The target, a group-specific protein from Bacillaceae: MNTMKKIIKKLFFSDLEKFSQSLGYSTWNELMDNSFHIFIIPPDAEWFATQLPNKNWAVWNDEGQPPFEYKEFVKWAEAIRYLRDIFEKNGSPEENWEPEGFEQNDDCYSQEPDKNKRIED

The starting antibody Fv: VH: EVQLVQSGAEVKKPGASVKVSCKASGYSFLIYKIHWVRQAPGQGLEWIGGIDPYDGETKYRRKFQGRVTMTADTSTSTVYMELSSLRSEDTAVYYCTRQYSIKLGSGLDYWGQGTLVTVSS VL: DVQVTQSPSSLSASVGDRVTITCRSSQSLDSRFLRLGFSWYLHKPGKAPQLLIYGGSKRASGVPDRFSGSGSGTDFTLTISSLQPEDFATYYCLQQHKGLLTFGQGTKVEIK

Computed backbone of the complex, before any changes:
């Protein structure tokens, strides 16, 4: 076991790992595996809802540099309605409202998204 | 401002290898995938493959599998594409380009200036 | 199997004309999410390609509103509502599915 390599790696983790850890995940990949794309506002704001290990929901976008700002909600209904308010304020076409984790006839306001219904990238 | 700056033109003999670099700036290098696309004279655009700089995961078009290697150097924010066993039909302009969406993989919003690779005896 | 078929391969049109270019995907997936993987590009000789439309219908930053994308199921369309002299170019669609990207064959638009 190389203790020096462990110490050095611990000291030099990225701002992306800091963001992920502030949301309760060890890595960016774990955070993204629990994240759902909701919509994009041009030119650069892709908006996500992330289920946290404590079952709360974080809402954030990729604007700027990591660690990204986020807002935490206890209930999915609160998170998705907050996102809907942002979407409506920007005047985007309804077709751009595209929450992952739902089938065509699901009501995204009345149920949580399902990881198994997400789009494969 | 987002920029992708590629290495200069190359002239190679059949059977050689070429390694083209793409240095990214003006955005968070780790969170956006980079793709390589080429255009041979008189031909359309052709996707070669892509890389996730966060973990180095690659996907290649089947026709290039076994001849192409893509790597990322996070310390220099640079992606490389190496194409081996070159043939005359590999003569093309090679572009690196950034994937617009973190999650959904839609849109290639920024492009490098292109690198002409000429394969001739 | 062809995964993405683009038509026409070329066309000639006058300034002010409405131009329509079509791509068809051979993929039989949920049409909402198939649309999200579609994008359109403009390419002029000596320049890098330029993103016009992503997510099937969303205009990229700085793209004039005469460019529009639409589509459902496996059929996707780029429309230029009033062709301008600077729109002479070759146009490509792109589909991304499971991290794999496939360009259409291209449509060369020539202005009379």
């Amino acid at each position: 076991m190389n203790t020096m390599k462990k110490i050095i790696k611990k000291l030099f983790f990225s701002d992306l790992e800091k963001f992920s850890q502030s949301l309760g995940y060890s890595t960016w990949n774990e955070l993204m595996d629990n994240s759902f794309h909701i919509f994009i506002i041009p030119p650069d704001a892709e908006w996500f809802a992330t289920q946290l290990p404590n079952k709360n929901w974080a809402v954030w976008n990729d604007e700027g540099q990591p660690p990204f700002e986020y807002k935490e909600f206890v209930k999915w209904a609160e998170a998705i309605r907050y996102l809907r308010d942002i979407f409506e304020k920007n005047g985007s076409p309804e077709e751009n409202w595209e929450p992952e984790g739902f089938e065509q006839n699901d009501d995204c306001y009345s149920q949580e998204p399902d990881k198994n219904k997400r789009i494969e990238d | 401002e987002v920029q992708l700056v590629q290495s200069g033109a190359e002239v190679k003999k059949p059977g050689a290898s070429v390694k083209v670099s793409c240095k990214a700036s003006g955005y968070s290098f780790l969170i956006y995938k980079i793709h390589w696309v080429r255009q041979a004279p008189g031909q359309g655009l052709e996707w070669i493959g892509g890389i996730d700089p966060y973990d180095g995961e690659t996907k290649y078009r089947r026709k290039f599998q076994g001849r192409v290697t893509m790597t990322a150097d996070t310390s220099t924010s640079t992606v490389y594409m190496e194409l081996s066993s070159l043939r005359s039909e590999d003569t093309a302009v090679y572009y690196c380009t950034r994937q617009y969406s973190i999650k959904l993989g839609s849109g290639l919003d920024y492009w490098g200036q292109g690198t002409l690779v000429t394969v001739s005896s | 199997d062809v995964q993405v078929t683009q038509s026409p391969s070329s066309l000639s049109a006058s300034v002010g004309d409405r131009v329509t270019i079509t791509c068809r995907s051979s993929q039989s997936l949920d049409s909402r999410f198939l649309r999200l993987g579609f994008s359109w590009y403009l390419h002029k000789p000596g320049k890098a390609p330029q993103l016009l439309i992503y997510g099937g219908s969303k205009r990229a930053s700085g793209v004039p509103d005469r460019f529009s994308g639409s589509g459902s199921g496996t059929d996707f369309t780029l429309t230029i509502s009033s062709l301008q002299p600077e729109d002479f170019a070759t146009y490509y669609c792109l589909q991304q599915h499971k991290g794999l990207l496939t360009f259409g064959q291209g449509t060369k638009v020539e202005i009379k």

Numbering is sequential along each chain; binder residues carry VH or VL, and unprefixed residues are the target's. CDR-H1 and CDR-H2 meet a helical surface around L16 and W28, while CDR-H3 lies across strands bearing H37, I40, E46 and F48. VL mainly faces loops containing E98, I119 and D121. All structures are predictions, and every change in binding is a model's assessment of them, not a measurement.

## Round 1

Swapping VH L104H and VL H97S together leaves the modelled interaction about the same, so the start remains the parent, the best design so far. Histidine at VH 104 rests against H37 and I119 as leucine does, and neither residue at VL 97 engages the target consistently.

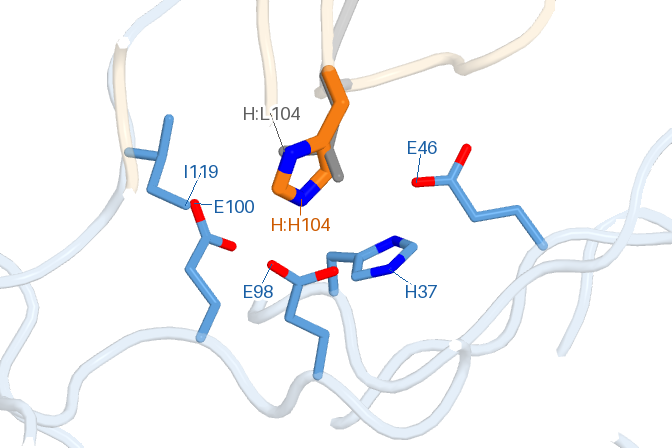
VH L104H near H37 and I119, with the old side chain gray, the new one orange and target residues blue. These views use one predicted model apiece and draw its polar contacts as dashes; the text counts only contacts that most of the models share.

## Round 2

VH Y54T is strongly disfavored by the calculation and is dropped. The parent's CDR-H2 tyrosine lies against L16, E17, W28 and N29, hydrogen bonding to E17 and the W28 backbone. Threonine is probably too short to span this surface, though the variant cannot be placed reliably.

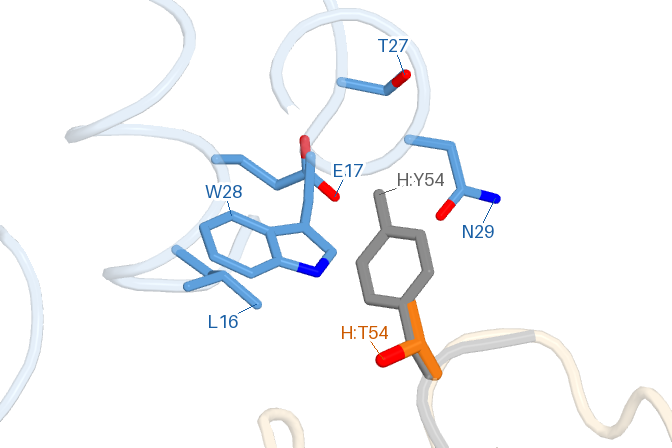
VH Y54T laid onto the parent's pose, with L16, E17, W28 and N29.

## Round 3

With VL R32F, the design is far less likely to bind, by the model, and the parent stands. This CDR-L1 arginine donates a hydrogen bond to the F102 backbone. A rigid, nonpolar ring may suit that polar spot poorly, but the variant's structure is too uncertain to tell.

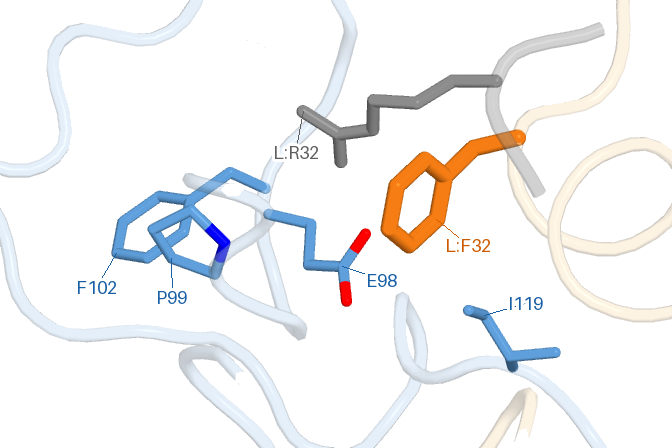
VL R32F laid onto the parent's pose, with E98, P99 and F102.

## Round 4

VL F33E is favored by the calculation and becomes the parent. Both side chains lie against I119, so that contact needs no ring. The adjacent VL R32 gains a salt bridge to E98, suggesting an indirect benefit through the arrangement of CDR-L1.

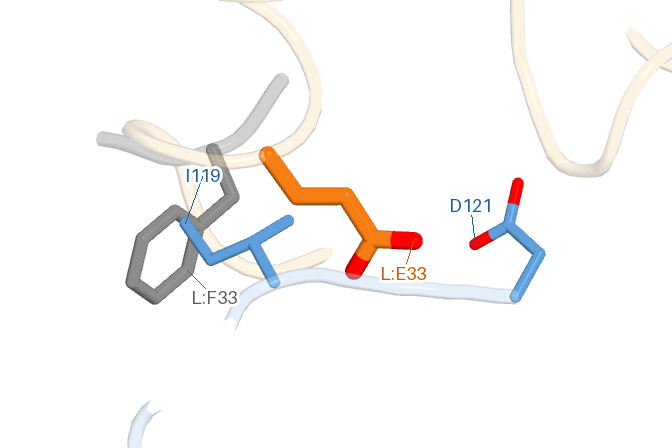
VL F33E near I119 and D121, with the old binder laid onto the new pose.

## Round 5

The modelled interaction gets much weaker with VH I102M and VL R32E, and neither is kept. In the parent, VH I102 contacts F48 and D62, while VL R32 pairs with E98. The new glutamate could repel E98, but no dependable structure emerges, and the methionine may share the blame.

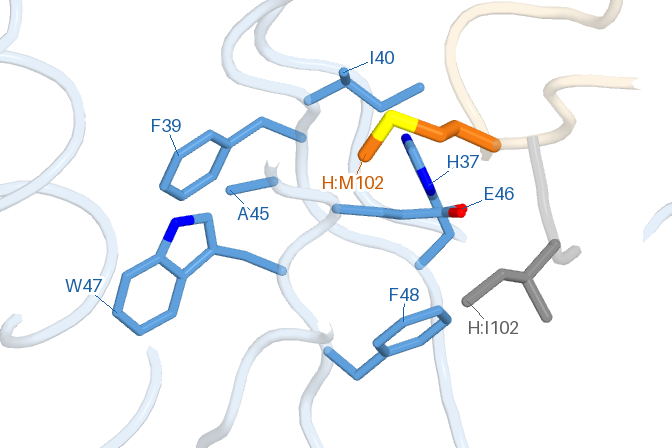
VH I102M laid onto the parent's pose, with H37, E46 and F48.

## Round 6

VH S106L strengthens the modelled interaction and is carried forward. In CDR-H3, serine makes no lasting contact, and leucine only grazes I40. Elsewhere, VH R98 gains a salt bridge to D44 while VL E33 leaves I119, so the leucine may help by repositioning its loop.

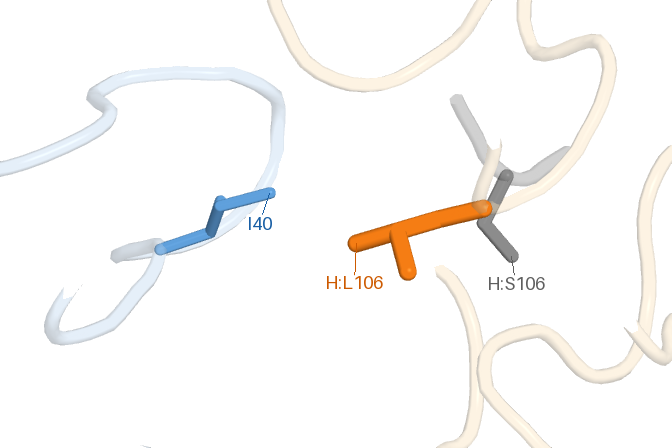
VH S106L beside I40.

## Round 7

Together, VH Y32K and VH Y100L make the design more likely to bind, by the model, and both join the parent. At VH 32, a salt bridge to D62 replaces hydrogen bonds to D62 and the D44 backbone. At VH 100, leucine keeps I40 but gives up P43 and D44. Charge pairing is a plausible source of the gain, although other contacts also shift and neither swap is tested alone.

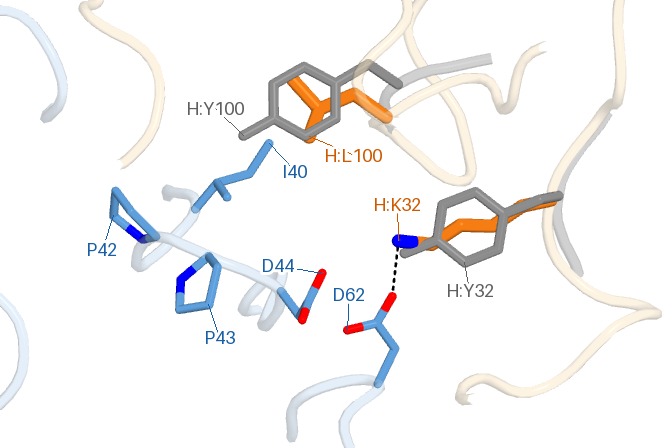
VH Y100L and VH Y32K with I40, P43, D44 and D62.

## Round 8

The calculation is essentially indifferent to VL A60R, and the parent is retained. Neither side chain at this CDR-L2 position holds a target contact, and the gains and losses elsewhere appear to cancel.

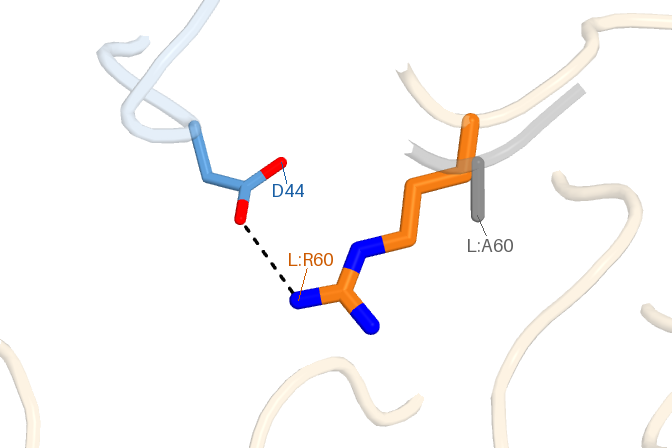
VL A60R with D44.

## Round 9

VH S28F is about as likely to bind as the parent, by the model, and is not adopted. Serine skims the loop around Q65, whereas phenylalanine settles against F12, L16 and P66. Losses elsewhere, including the VH Y27 backbone hydrogen bond to Q65, may offset this hydrophobic packing.

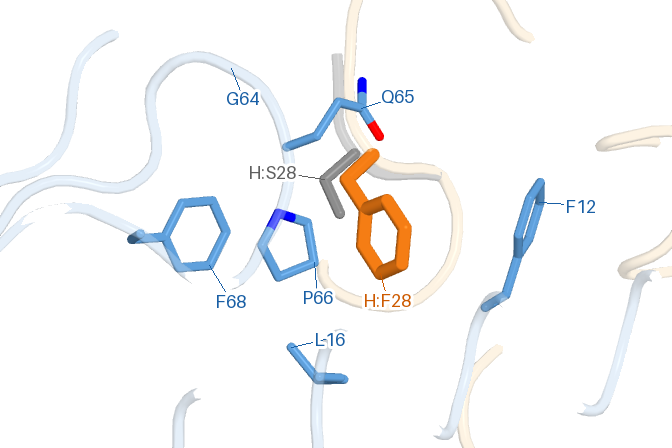
VH S28F with F12, L16, Q65 and P66.

## Round 10

Combining VH L104V with VL R59L hardly changes the modelled interaction, so the parent stays. The smaller valine preserves contact with H37. VL R59 only brushes P93, E95 and N96, which may be why losing that contact matters little.

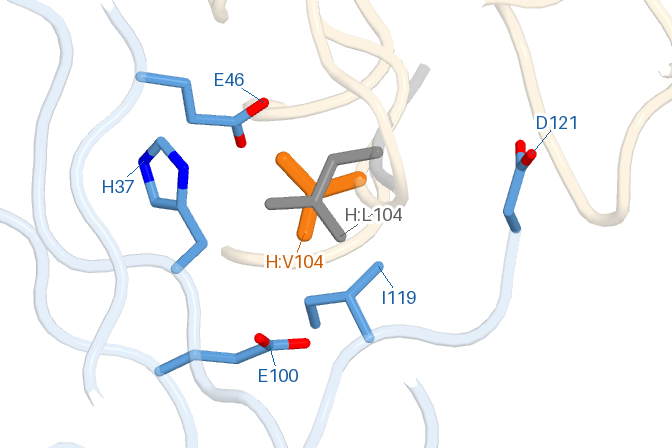
VH L104V with H37, E46 and I119.

## Round 11

VL S57R is neither favored nor disfavored by the calculation and is set aside. Serine lightly touches E95; arginine forms a salt bridge to E98, and VL R59 gains one to E95. However, VL R32 loses its hydrogen bonds to the P99 and F102 backbones, perhaps because the arginines compete around E98.

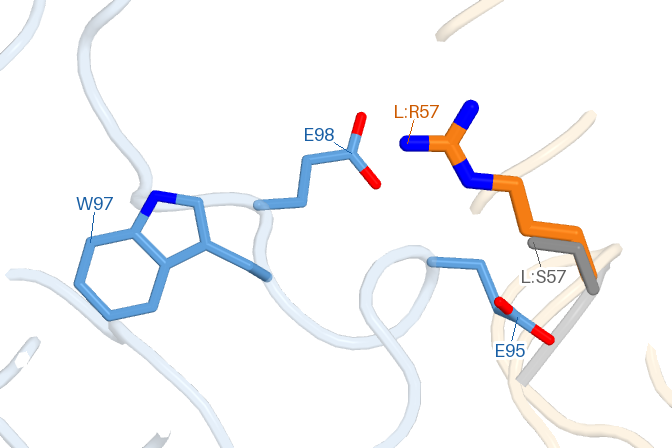
VL S57R with E95, W97 and E98.

## Round 12

With VL K98E, the modelled interaction holds level and the parent is unchanged. This CDR-L3 residue bonds to D121 through its backbone, which either side chain allows. The glutamate sits near the like-charged E120 without an evident net cost.

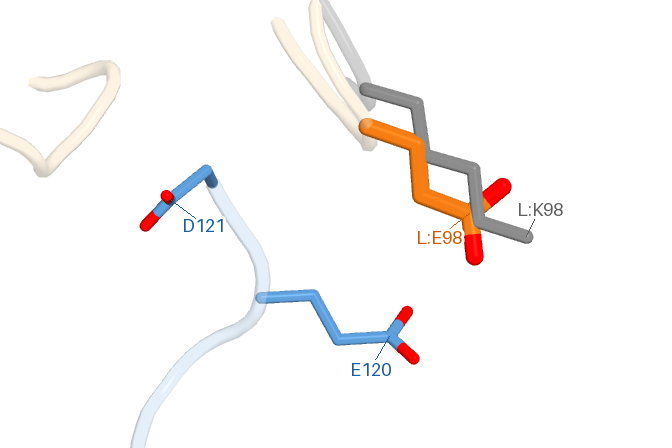
VL K98E with E120 and D121.

## Round 13

VL R32Q plus VL S57K leaves the design about equally likely to bind, by the model, and neither is carried forward. Glutamine gives up the E98 salt bridge and the bonds to the P99 and F102 backbones, while lysine rests against E95. Either the lysine compensates, or a neutral polar residue suffices at VL 32 in this parent.

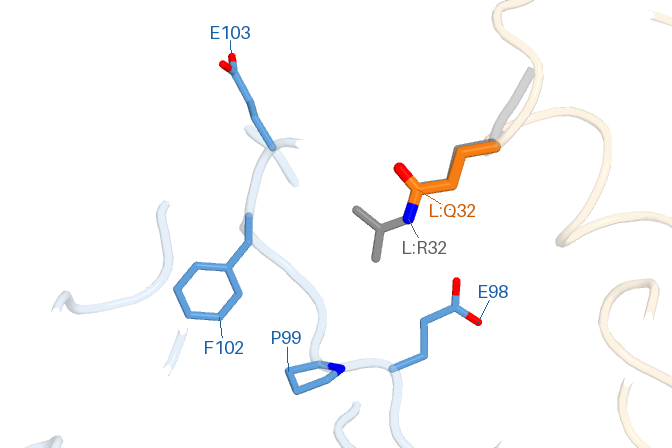
VL R32Q with E98, P99 and F102.

## Round 14

The calculation shows no real preference for VH L30N, so leucine stays. It covers F12, F13 and L16, whereas asparagine keeps only F13. The contacts do not explain why so much hydrophobic packing is dispensable.

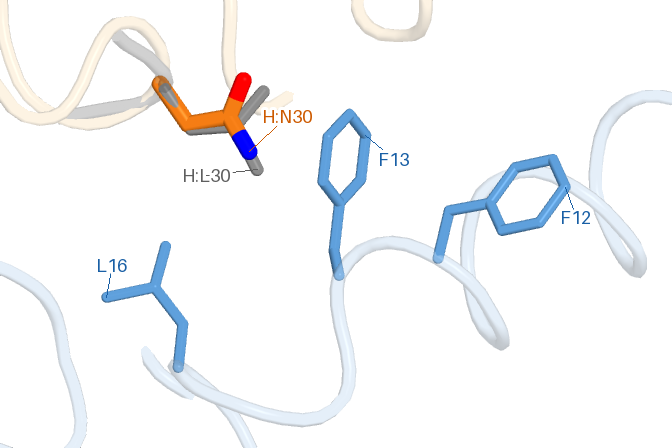
VH L30N with F12, F13 and L16.

## Round 15

VL L36R leaves the modelled interaction much as it is, and the parent stands. Leucine lies against I119; arginine merely approaches E98 and E100, forming no salt bridge, while VL R32 loses its own to E98. Extra positive charge here seems only to reshuffle contacts.

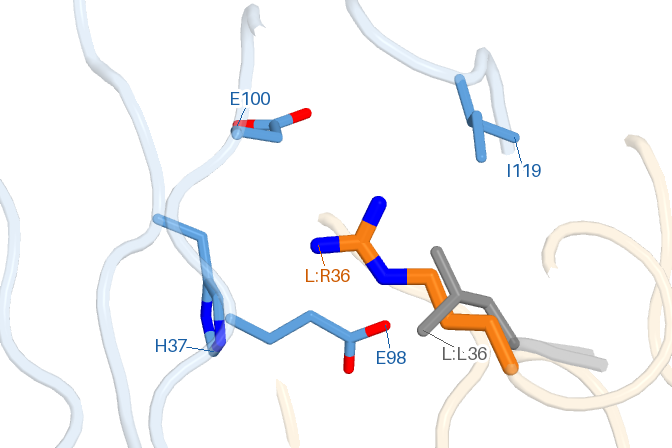
VL L36R with E98, E100 and I119.

## Round 16

VH I102Y with VH K103L is disfavored by the calculation and is discarded. Tyrosine gains a hydrogen bond to W28 but loses F48 and D62. Leucine packs more widely than lysine, yet forfeits the E100 salt bridge and the bond to the S35 backbone. Either swap could account for the decline.

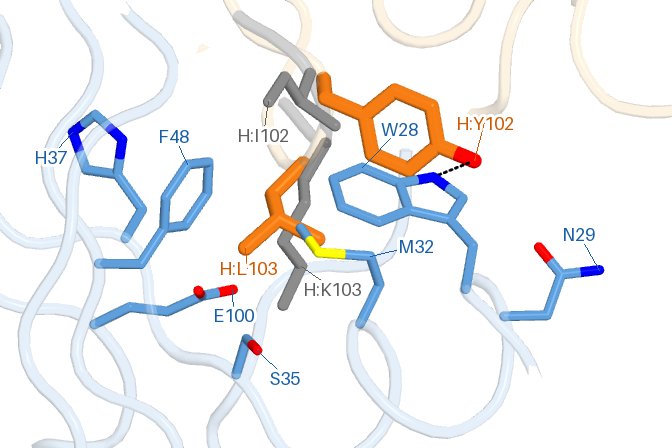
VH K103L and VH I102Y with W28, M32, F48 and E100.

## The resulting design

The best design carries VH Y32K, VH Y100L, VH S106L and VL F33E, and the calculation strongly favors it over the start.

Its sequence: VH: EVQLVQSGAEVKKPGASVKVSCKASGYSFLIKKIHWVRQAPGQGLEWIGGIDPYDGETKYRRKFQGRVTMTADTSTSTVYMELSSLRSEDTAVYYCTRQLSIKLGLGLDYWGQGTLVTVSS VL: DVQVTQSPSSLSASVGDRVTITCRSSQSLDSRELRLGFSWYLHKPGKAPQLLIYGGSKRASGVPDRFSGSGSGTDFTLTISSLQPEDFATYYCLQQHKGLLTFGQGTKVEIK

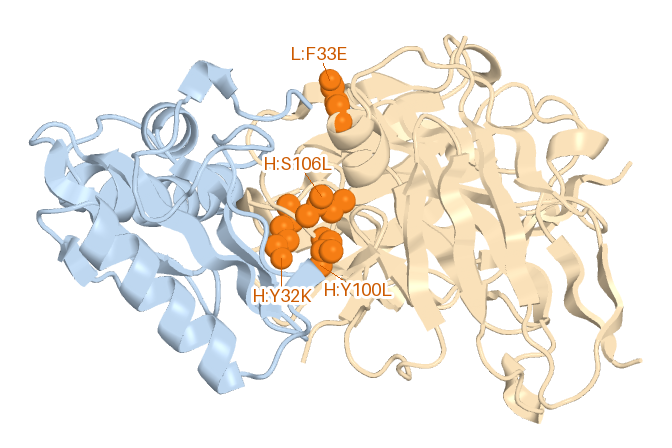
The whole final complex, with the target pale blue, the binder pale orange and side chains that differ from the start as orange spheres.

The predictions favor a binder that covers the surface around W28 and F48 and pairs positive side chains with the surrounding acidic residues. Tyrosine is preferred at VH 54, where it offers both a broad ring and a hydrogen bond to E17. In CDR-H3, the favored combination is hydrophobic VH I102 against W28, M32 and F48, with VH K103 reaching E100. Leucine is preferred to serine at VH 106, near I40, and comes with a salt bridge from VH R98 to D44. VH K32, facing D62, and VH L100, on I40, are supported as a pair. In CDR-L1, glutamate is preferred to phenylalanine at VL 33, and VL 32 appears to want a polar, nonacidic residue: arginine, or glutamine when accompanied by VL K57.

The predictions argue against threonine at VH 54, phenylalanine at VL 32, and the pairs VH I102M with VL R32E and VH I102Y with VH K103L. They tolerate the swaps tried at VH 28, 30 and 104, and give no reward for more positive charge at VL 36, 57 or 60. A new contact is therefore best weighed against those it displaces.